Engineer: The target is the CARD domain-containing protein from Capitella teleta.

Target sequence: MALLSEQRKQILTENRVELVETIELHGLWDYLRSHKIVTEQDVARIKLNRTSHEQIGKLLDHLAKRTESDFEAFCECLIATDQGHIATDILCYRTYSAQSPSNKDTCTYRKKKHEKYSFNY

Starting binder sequence: NELEDLLEALRSRLHRLRKFREHDVRQIRKYTRLLKAALASGGPSAASDAAEHREMVIYHIARLIRVTAKIAIVKAAIRIVEELIRAQQ

Modelled complex:
């Protein structure tokens, strides 16, 4: 059970603004609970934050302290809630069945020089 | 070189934004169907379900408006960068 890699921690940090603006929590909580990524107490604590942006931010902070397995399960939760584009394009998650020969790398992690040019519109 | 890196980043951003727009369109269609079904059913939770689905439609419309504006801005930026690259050769 490996803690989250530095590469994936960096993905969460570098893409925080886009993740906070794009993730939708509606319907996601039950999946996070069933995969044991969060406890009922975690959910209650995170939901004390007034905005979804703050709640998502706290969820990302929680995820950064978890395991590689929990990160992958989180990506599966996004896929299950029709947010698979976030998992693949922002979190750089590749599922076994999602392999595509024509898939261009749209993940921003590998473009370190583009941090100065990144746009979060 | 720096302009070409910027152009690639903008094109990647545009690709992601188009996917996000498609997602919002799908959610609007989904919740509109759910709203109509809740209103037609008349079951014990019909009014509560309809209110929730209506909120989701409005939520995704607001997101669709924002992402559409972002796409327009990124497309304009791409055109400007392409012109600058051509001016350099």
């Amino acid at each position: 059970m490996a803690l989250l890699s530095e590469q994936r921690k960096q993905i969460l940090t570098e893409n925080r603004v886009e993740l906070v603006e794009t993730i939708e929590l509606h319907g996601l909580w039950d999946y996070l609970r069933s995969h044991k990524i969060v406890t009922e107490q975690d959910v209650a604590r995170i939901k004390l934050n007034r905005t979804s942006h703050e709640q998502i931010g706290k969820l990302l902070d929680h995820l950064a302290k978890r395991t590689e397995s929990d990160f992958e399960a989180f990506c599966e939760c996004l896929i299950a809630t029709d947010q698979g584009h976030i998992a693949t394009d922002i979190l750089c998650y590749r599922t076994y069945s999602a392999q595509s020969p024509s898939n261009k790398d749209t993940c921003t992690y590998r473009k370190k020089k583009h941090e100065k040019y990144s746009f979060n519109y | 070189n720096e302009l070409e890196d910027l152009l690639e980043a903008l094109r990647s951003r545009l690709h992601r934004l188009r996917k996000f727009r498609e997602h919002d369109v799908r959610q609007i269609r989904k919740y509109t169907r759910l709203l109509k079904a809740a209103l037609a059913s008349g079951g014990p939770s019909a009014a509560s379900d309809a209110a929730e689905h209506r909120e989701m439609v409005i939520y995704h419309i607001a997101r669709l408006i924002r992402v559409t504006a972002k796409i327009a801005i990124v497309k304009a930026a791409i055109r400007i960068v392409e012109e600058l690259i051509r001016a350099q050769q």

Analyst: All structures and binding outcomes here are computed predictions, with no experimental test behind them.

Engineer: The first candidate makes L17E and K19Y in the binder's first helix and K70L in its second. L17 has no lasting contact, K19 forms a salt bridge with target D89, and K70 pairs with target E21 while resting against target Y121. What happens?

Analyst: It scores below the starting design, which remains the template. The model cannot place this binder reliably, so there are no new contacts to explain the drop or single out a mutation.

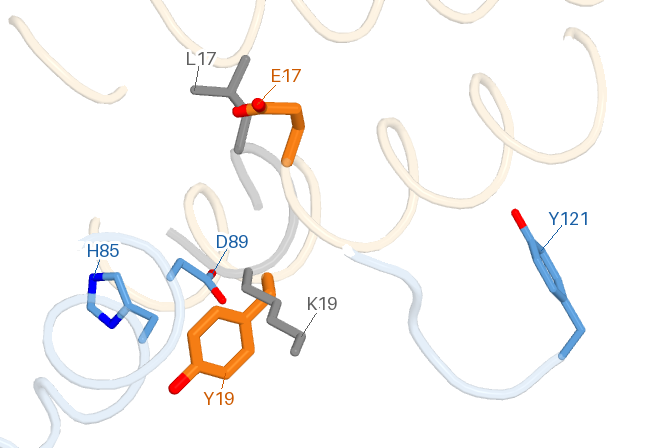
K19Y and L17E are shown with target H85, D89 and Y121, with old side chains in gray, new ones in orange and target residues in blue. In every panel, a dashed line is a polar contact in that particular model; the description keeps to bonds found in a majority of the models.

Engineer: Next come S12F in the first helix and M56R and Y59F in the second. S12 hydrogen-bonds to the backbone of target T106, M56 lies against target H26, and Y59 grazes target E24.

Analyst: This candidate is predicted to bind better and becomes the template. F12 rests against target T106, Y109 and R110, R56 stays on target H26, and F59 sits more fully against target E24. Binder D5 also gains a salt bridge to target K113. Broader aromatic packing may help, though the mutations share the credit.

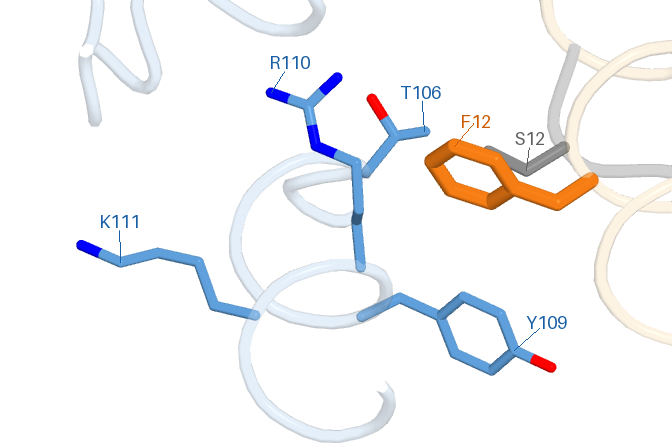
S12F is shown with target T106, Y109, R110 and K111.

Engineer: What about H15T in the first helix, with F59H and R63L in the second? H15 brushes target S102 and F59 lies against target E24. R63 makes a salt bridge with that glutamate and hydrogen-bonds to the backbone of target T22.

Analyst: The combination scores below the template. T15 has no regular partner, H59 only skims target E24, and L63 just reaches target E21. Thinner contact around target E24 is a plausible cause, but no single mutation can be blamed.

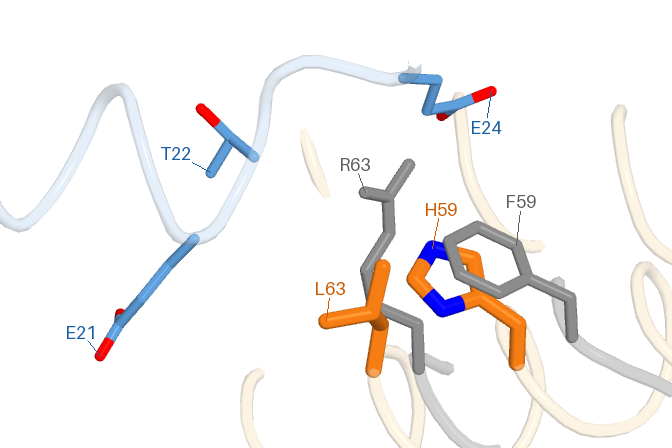
R63L and F59H appear with target E21, T22 and E24.

Engineer: Another candidate pairs D5G with E52K. D5, early in the first helix, forms a salt bridge with target K113 and touches target Y117. E52, in the second, hydrogen-bonds to target H26.

Analyst: It is predicted to bind worse. G5 keeps only a faint touch on target Y117, and K52 holds nothing consistently. Losing these polar links probably hurts, and glycine may also loosen the helix.

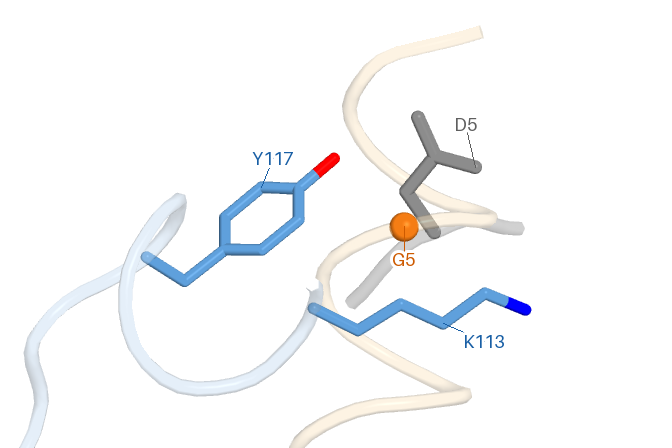
D5G is shown with target K113 and Y117.

Engineer: How do H15R and Y31W fare, both in the first helix? H15 lightly touches target S102, and Y31 just reaches target H26.

Analyst: They score above the template, and both carry forward. W31 settles against target H26, while R15 has no stable partner in this model. The larger indole may cover the histidine better, although its effect cannot be separated from the arginine's.

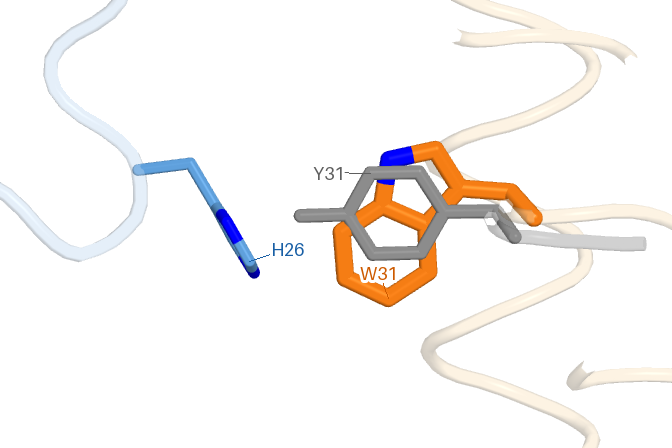
Y31W appears with target H26.

Engineer: Now take R16N and H60D. In the first helix, R16 pairs with target E18 and hydrogen-bonds to the backbone of target D89, but sits near the positive target R110. In the second, H60 grazes target E24.

Analyst: This candidate is predicted to bind far worse. N16 loses the arginine's contacts, and D60 puts a negative charge beside target E24. Both mutations seem ill suited to an acidic surface, one removing an attraction and the other adding a repulsion.

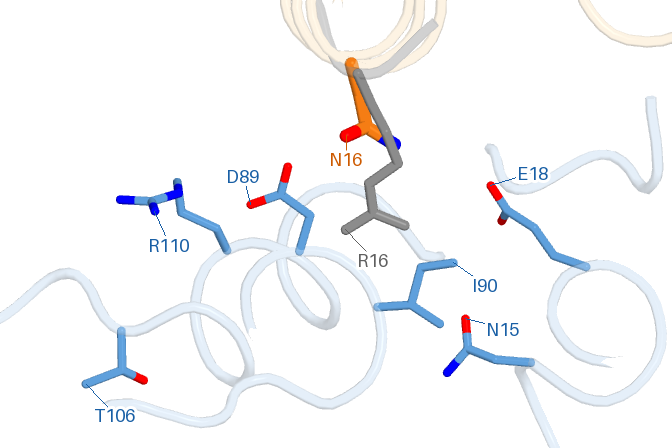
R16N is shown among target N15, E18, D89, I90, T106 and R110.

Engineer: What does H23Q do alone? This first-helix histidine hydrogen-bonds to target E24 and leans on target H85.

Analyst: It scores below the template. Q23 still meets target H85, but hydrogen-bonds to the backbone of target D82 instead. Binder R63 loses its salt bridge to target E24, which binder R56 and H60 now engage. The histidine ring may fit this polar network better than a flexible amide does.

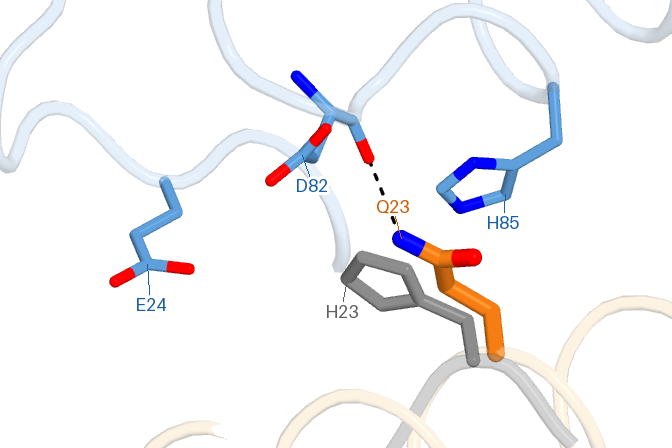
H23Q appears with target E24, D82 and H85.

Engineer: Consider E8S in the first helix with F59V and K70Q in the second. E8 pairs with target K113, F59 rests on target E24, and K70 has a salt bridge to target E21 and contact with target Y121.

Analyst: Predicted binding is worse. S8 and V59 fall out of contact, and Q70 keeps only target Y121. Binder R66 picks up target E21, but that apparently does not offset the combined loss of charge pairing and packing.

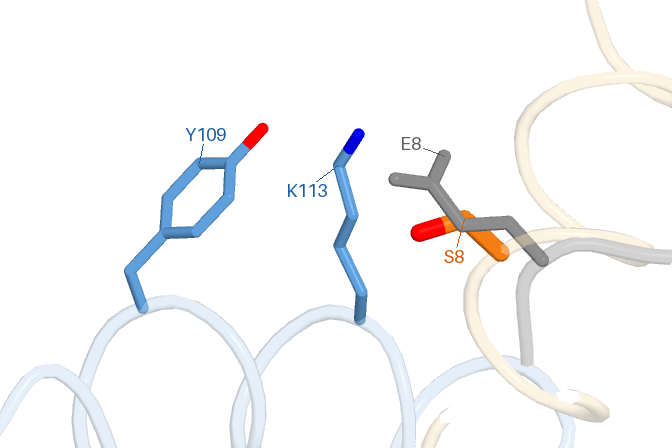
E8S is shown with target Y109 and K113.

Engineer: L6V, A9V and Q27F all lie in the first helix. L6 and A9 sit against target Y117, and Q27 brushes target D82. What is the result?

Analyst: The candidate scores far below the template. Both valines touch target Y117, V9 adds target H114, and F27 lies against target D82. However, the binder shifts, and its H23 loses the hydrogen bond to target E24. The new shapes may disturb how the helix seats, and valine is also a poorer helix former than leucine or alanine.

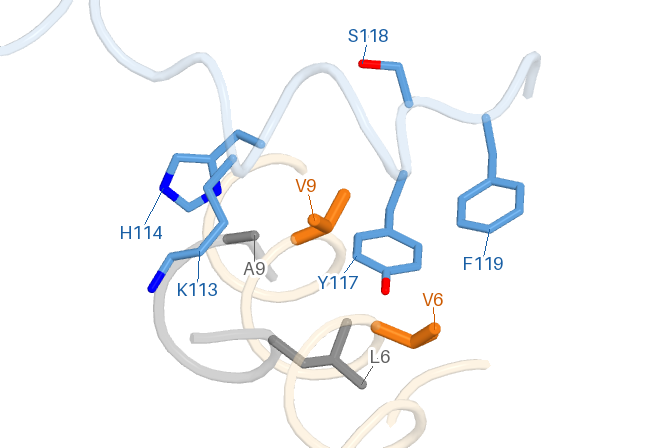
A9V and L6V appear with target K113, H114, Y117, S118 and F119.

Engineer: R63E reverses a charge in the second helix, where the arginine bonds to the backbone of target T22 and pairs with target E24. How does it compare?

Analyst: It scores about level with the template, which stays as it is. E63 only skims target E21 and T22, while binder R56 takes up a salt bridge with target E24. That handover may explain why the reversal is tolerated.

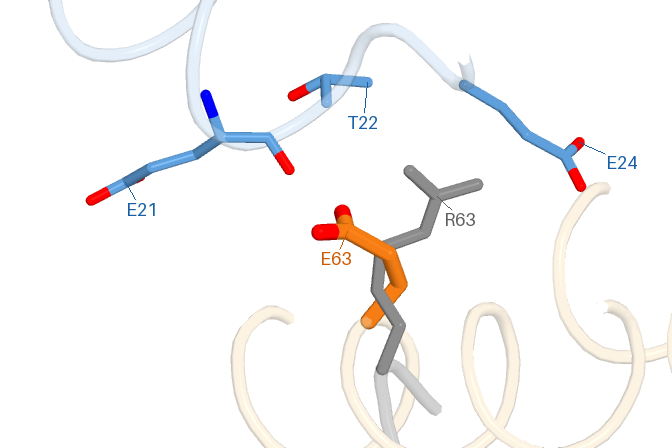
R63E is shown with target E21, T22 and E24.

Engineer: And R56S, in the same helix? The arginine lies against target H26.

Analyst: That mutation leaves the candidate predicted to bind far worse. S56 makes no lasting contact, and binder E52 also loses its hydrogen bond to target H26. A long side chain here seems to cover the histidine and support the neighboring bond, and serine is probably too short for either job.

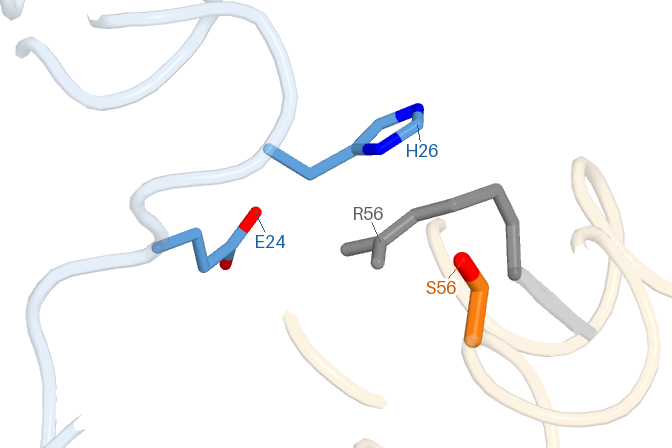
R56S appears with target E24 and H26.

Engineer: Back in the first helix, K19I replaces a lysine that touches target D89 and forms a salt bridge with it.

Analyst: The candidate scores above the template and takes its place. I19 rests on target H85, binder R15 and R16 both form salt bridges with target D89, and binder F20 gains contact with target E18. The likely benefit is added nonpolar packing while the nearby arginines take over the charge pairing.

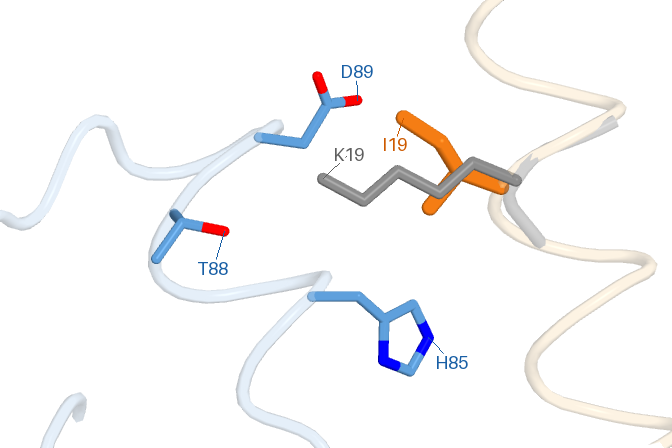
K19I is shown with target H85, T88 and D89.

Engineer: One helical turn along is H23N. In this template, H23 hydrogen-bonds to target E24 and the backbone of target D82, and it touches target H85. How does asparagine do?

Analyst: It is predicted to bind worse. N23 touches and hydrogen-bonds to target H85 but gives up the other links, and binder R15 loses its salt bridge to target D89. With both amides falling short, histidine's shape and bonding geometry appear to suit this spot.

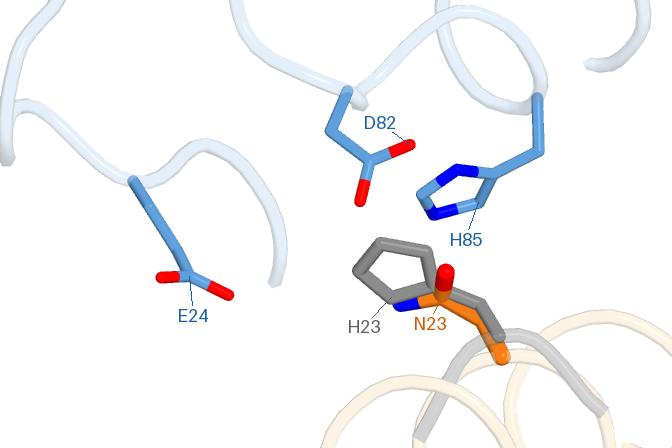
H23N appears with target E24, D82 and H85.

Engineer: What about R63K in the second helix? The arginine still bonds to the backbone of target T22 and pairs with target E24.

Analyst: Predicted binding is essentially unchanged, and the template keeps R63. K63 hydrogen-bonds to the backbone of target E21, with no salt bridge. Together with R63E, this suggests that the arginine's particular contacts are replaceable.

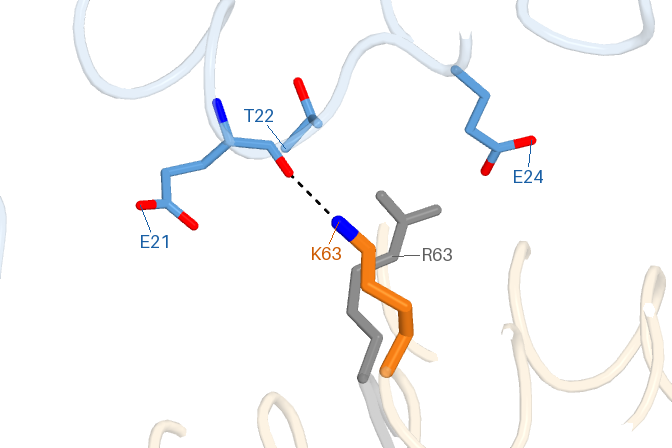
R63K is shown with target E21, T22 and E24.

Engineer: Nearby, H60S changes a histidine that has only slight contact with target E24. What follows?

Analyst: It scores far below the template. S60 has no consistent partner. Over on the first helix, R15 and R16 lose their salt bridges to target D89, and I19 leaves target H85. The local contact hardly explains so large a drop, so H60 may help position the wider interface.

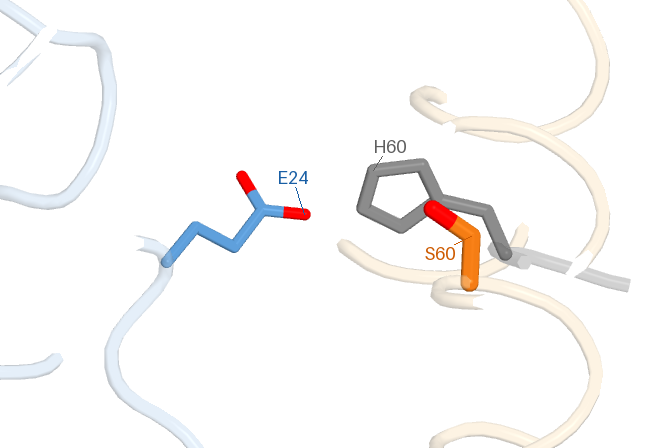
H60S appears with target E24.

Engineer: Next is D24Y in the first helix. The binder's aspartate sits close to the target's E24, which is also negative.

Analyst: This one is predicted to bind better and becomes the template. Y24 only brushes target T22 and E24, but binder H60 now hydrogen-bonds to that glutamate. Binder F20 gains target I86, and binder F12 trades target Y109 for H114. Relief of charge repulsion is a likelier reason than the tyrosine's own light contacts.

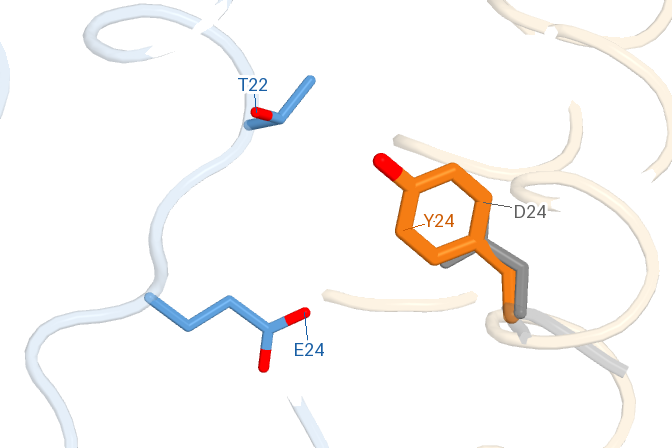
D24Y is shown with target T22 and E24.

Engineer: How about A9L, F12V and I19M along the first helix? A9 sits against target Y117 and F119, F12 against target R110 and H114, and I19 against target H85.

Analyst: Together they score below the template. L9 keeps the same partners and M19 adds target D89, but V12 drops out of contact. The salt bridges from binder E8 to target K113 and from binder R15 to target D89 also disappear. Losing the aromatic ring is a plausible cause, though it is not isolated here.

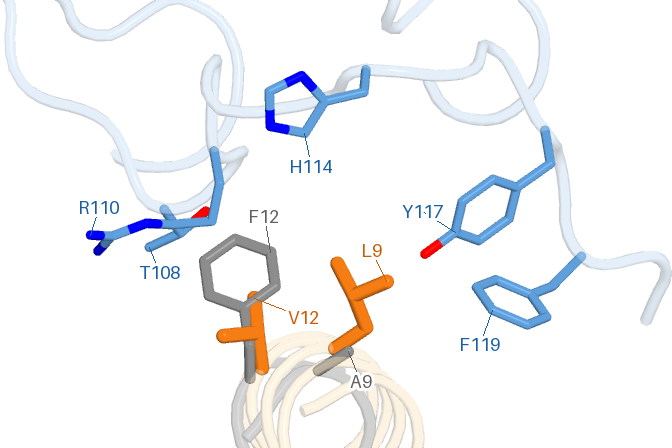
A9L and F12V appear with target T108, R110, H114, Y117 and F119.

Engineer: Another candidate has E8Y in the first helix and K70L in the second. E8 pairs with target K113, and K70 at this point contacts only target Y121.

Analyst: It scores about the same, so the template stands. Y8 lies against target Y109, and L70 has no regular partner. The binder shifts, bringing its F12 onto target Y109 and taking its L6 off target Y117 and F119. These gains and losses may roughly cancel.

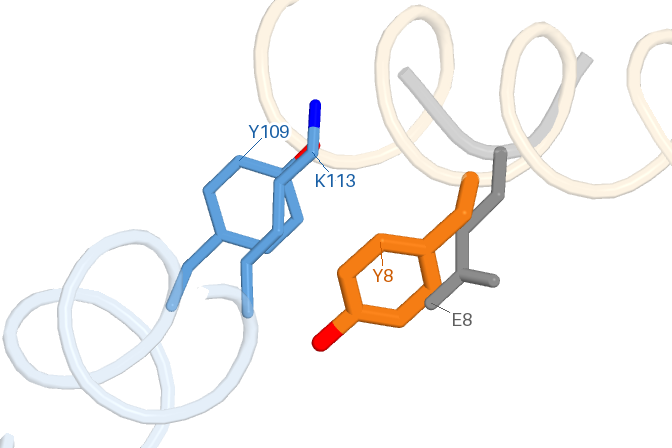
E8Y is shown with target Y109 and K113.

Engineer: And E2N with K70G? E2, at the start of the first helix, grazes target Y117, while K70 in the second rests on target Y121.

Analyst: There is no clear change in predicted binding, and neither mutation is kept. Neither new residue holds on to the target. Binder L6 and L10 lose target F119, while binder F12 gains target K111 and binder R16 settles against target E18. The original side chains at 2 and 70 seem to contribute little.

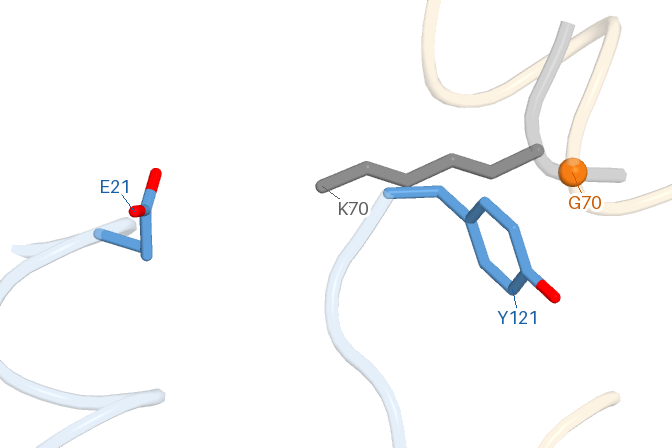
K70G appears with target E21 and Y121.

Engineer: Which design comes out best overall?

Analyst: It is the template carrying S12F, H15R, K19I, D24Y, Y31W, M56R and Y59F. It is predicted to bind far better than the starting design, and its interface is modeled with confidence.

Final binder sequence: NELEDLLEALRFRLRRLRIFREHYVRQIRKWTRLLKAALASGGPSAASDAAEHRERVIFHIARLIRVTAKIAIVKAAIRIVEELIRAQQ

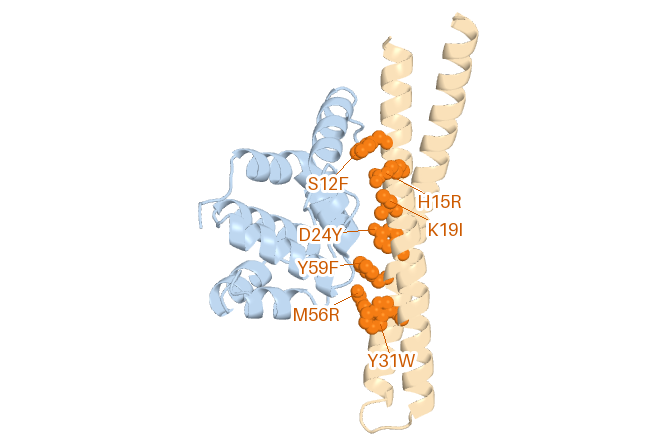
The whole final complex is shown with the target in pale blue, the binder in pale orange and the side chains that differ from the start as orange spheres.

Engineer: What does this target want from a binder?

Analyst: The predictions favor a first helix that combines nonpolar packing with matched charges. Binder L6, A9 and L10 cover the patch formed by target Y117 and F119, and an aromatic ring at 12 meets target R110 and H114. Isoleucine at 19 and phenylalanine at 20 gather around target H85, where histidine at 23 is preferred over either amide. Acids at binder positions 5 and 8 pair with target K113, while arginines at 15 and 16 face target D89, the latter also reaching target E18.

Around target H26, the favored design places a tryptophan at 31, a glutamate at 52 and a long side chain such as arginine at 56. Around target E24, it has phenylalanine at 59, histidine at 60 and an uncharged tyrosine at 24. Single mutations support the choices at 19, 23, 24, 56 and 60, while the others rest on grouped mutations or modeled contacts. Binder positions 2, 63 and 70 appear more tolerant.

The predictions argue against shrinking 56 or 60 to serine and against an aspartate at 24. With less certainty about the individual causes, they also disfavor an acid at 60, removal of the arginine at 16, and valines at 6, 9 or 12.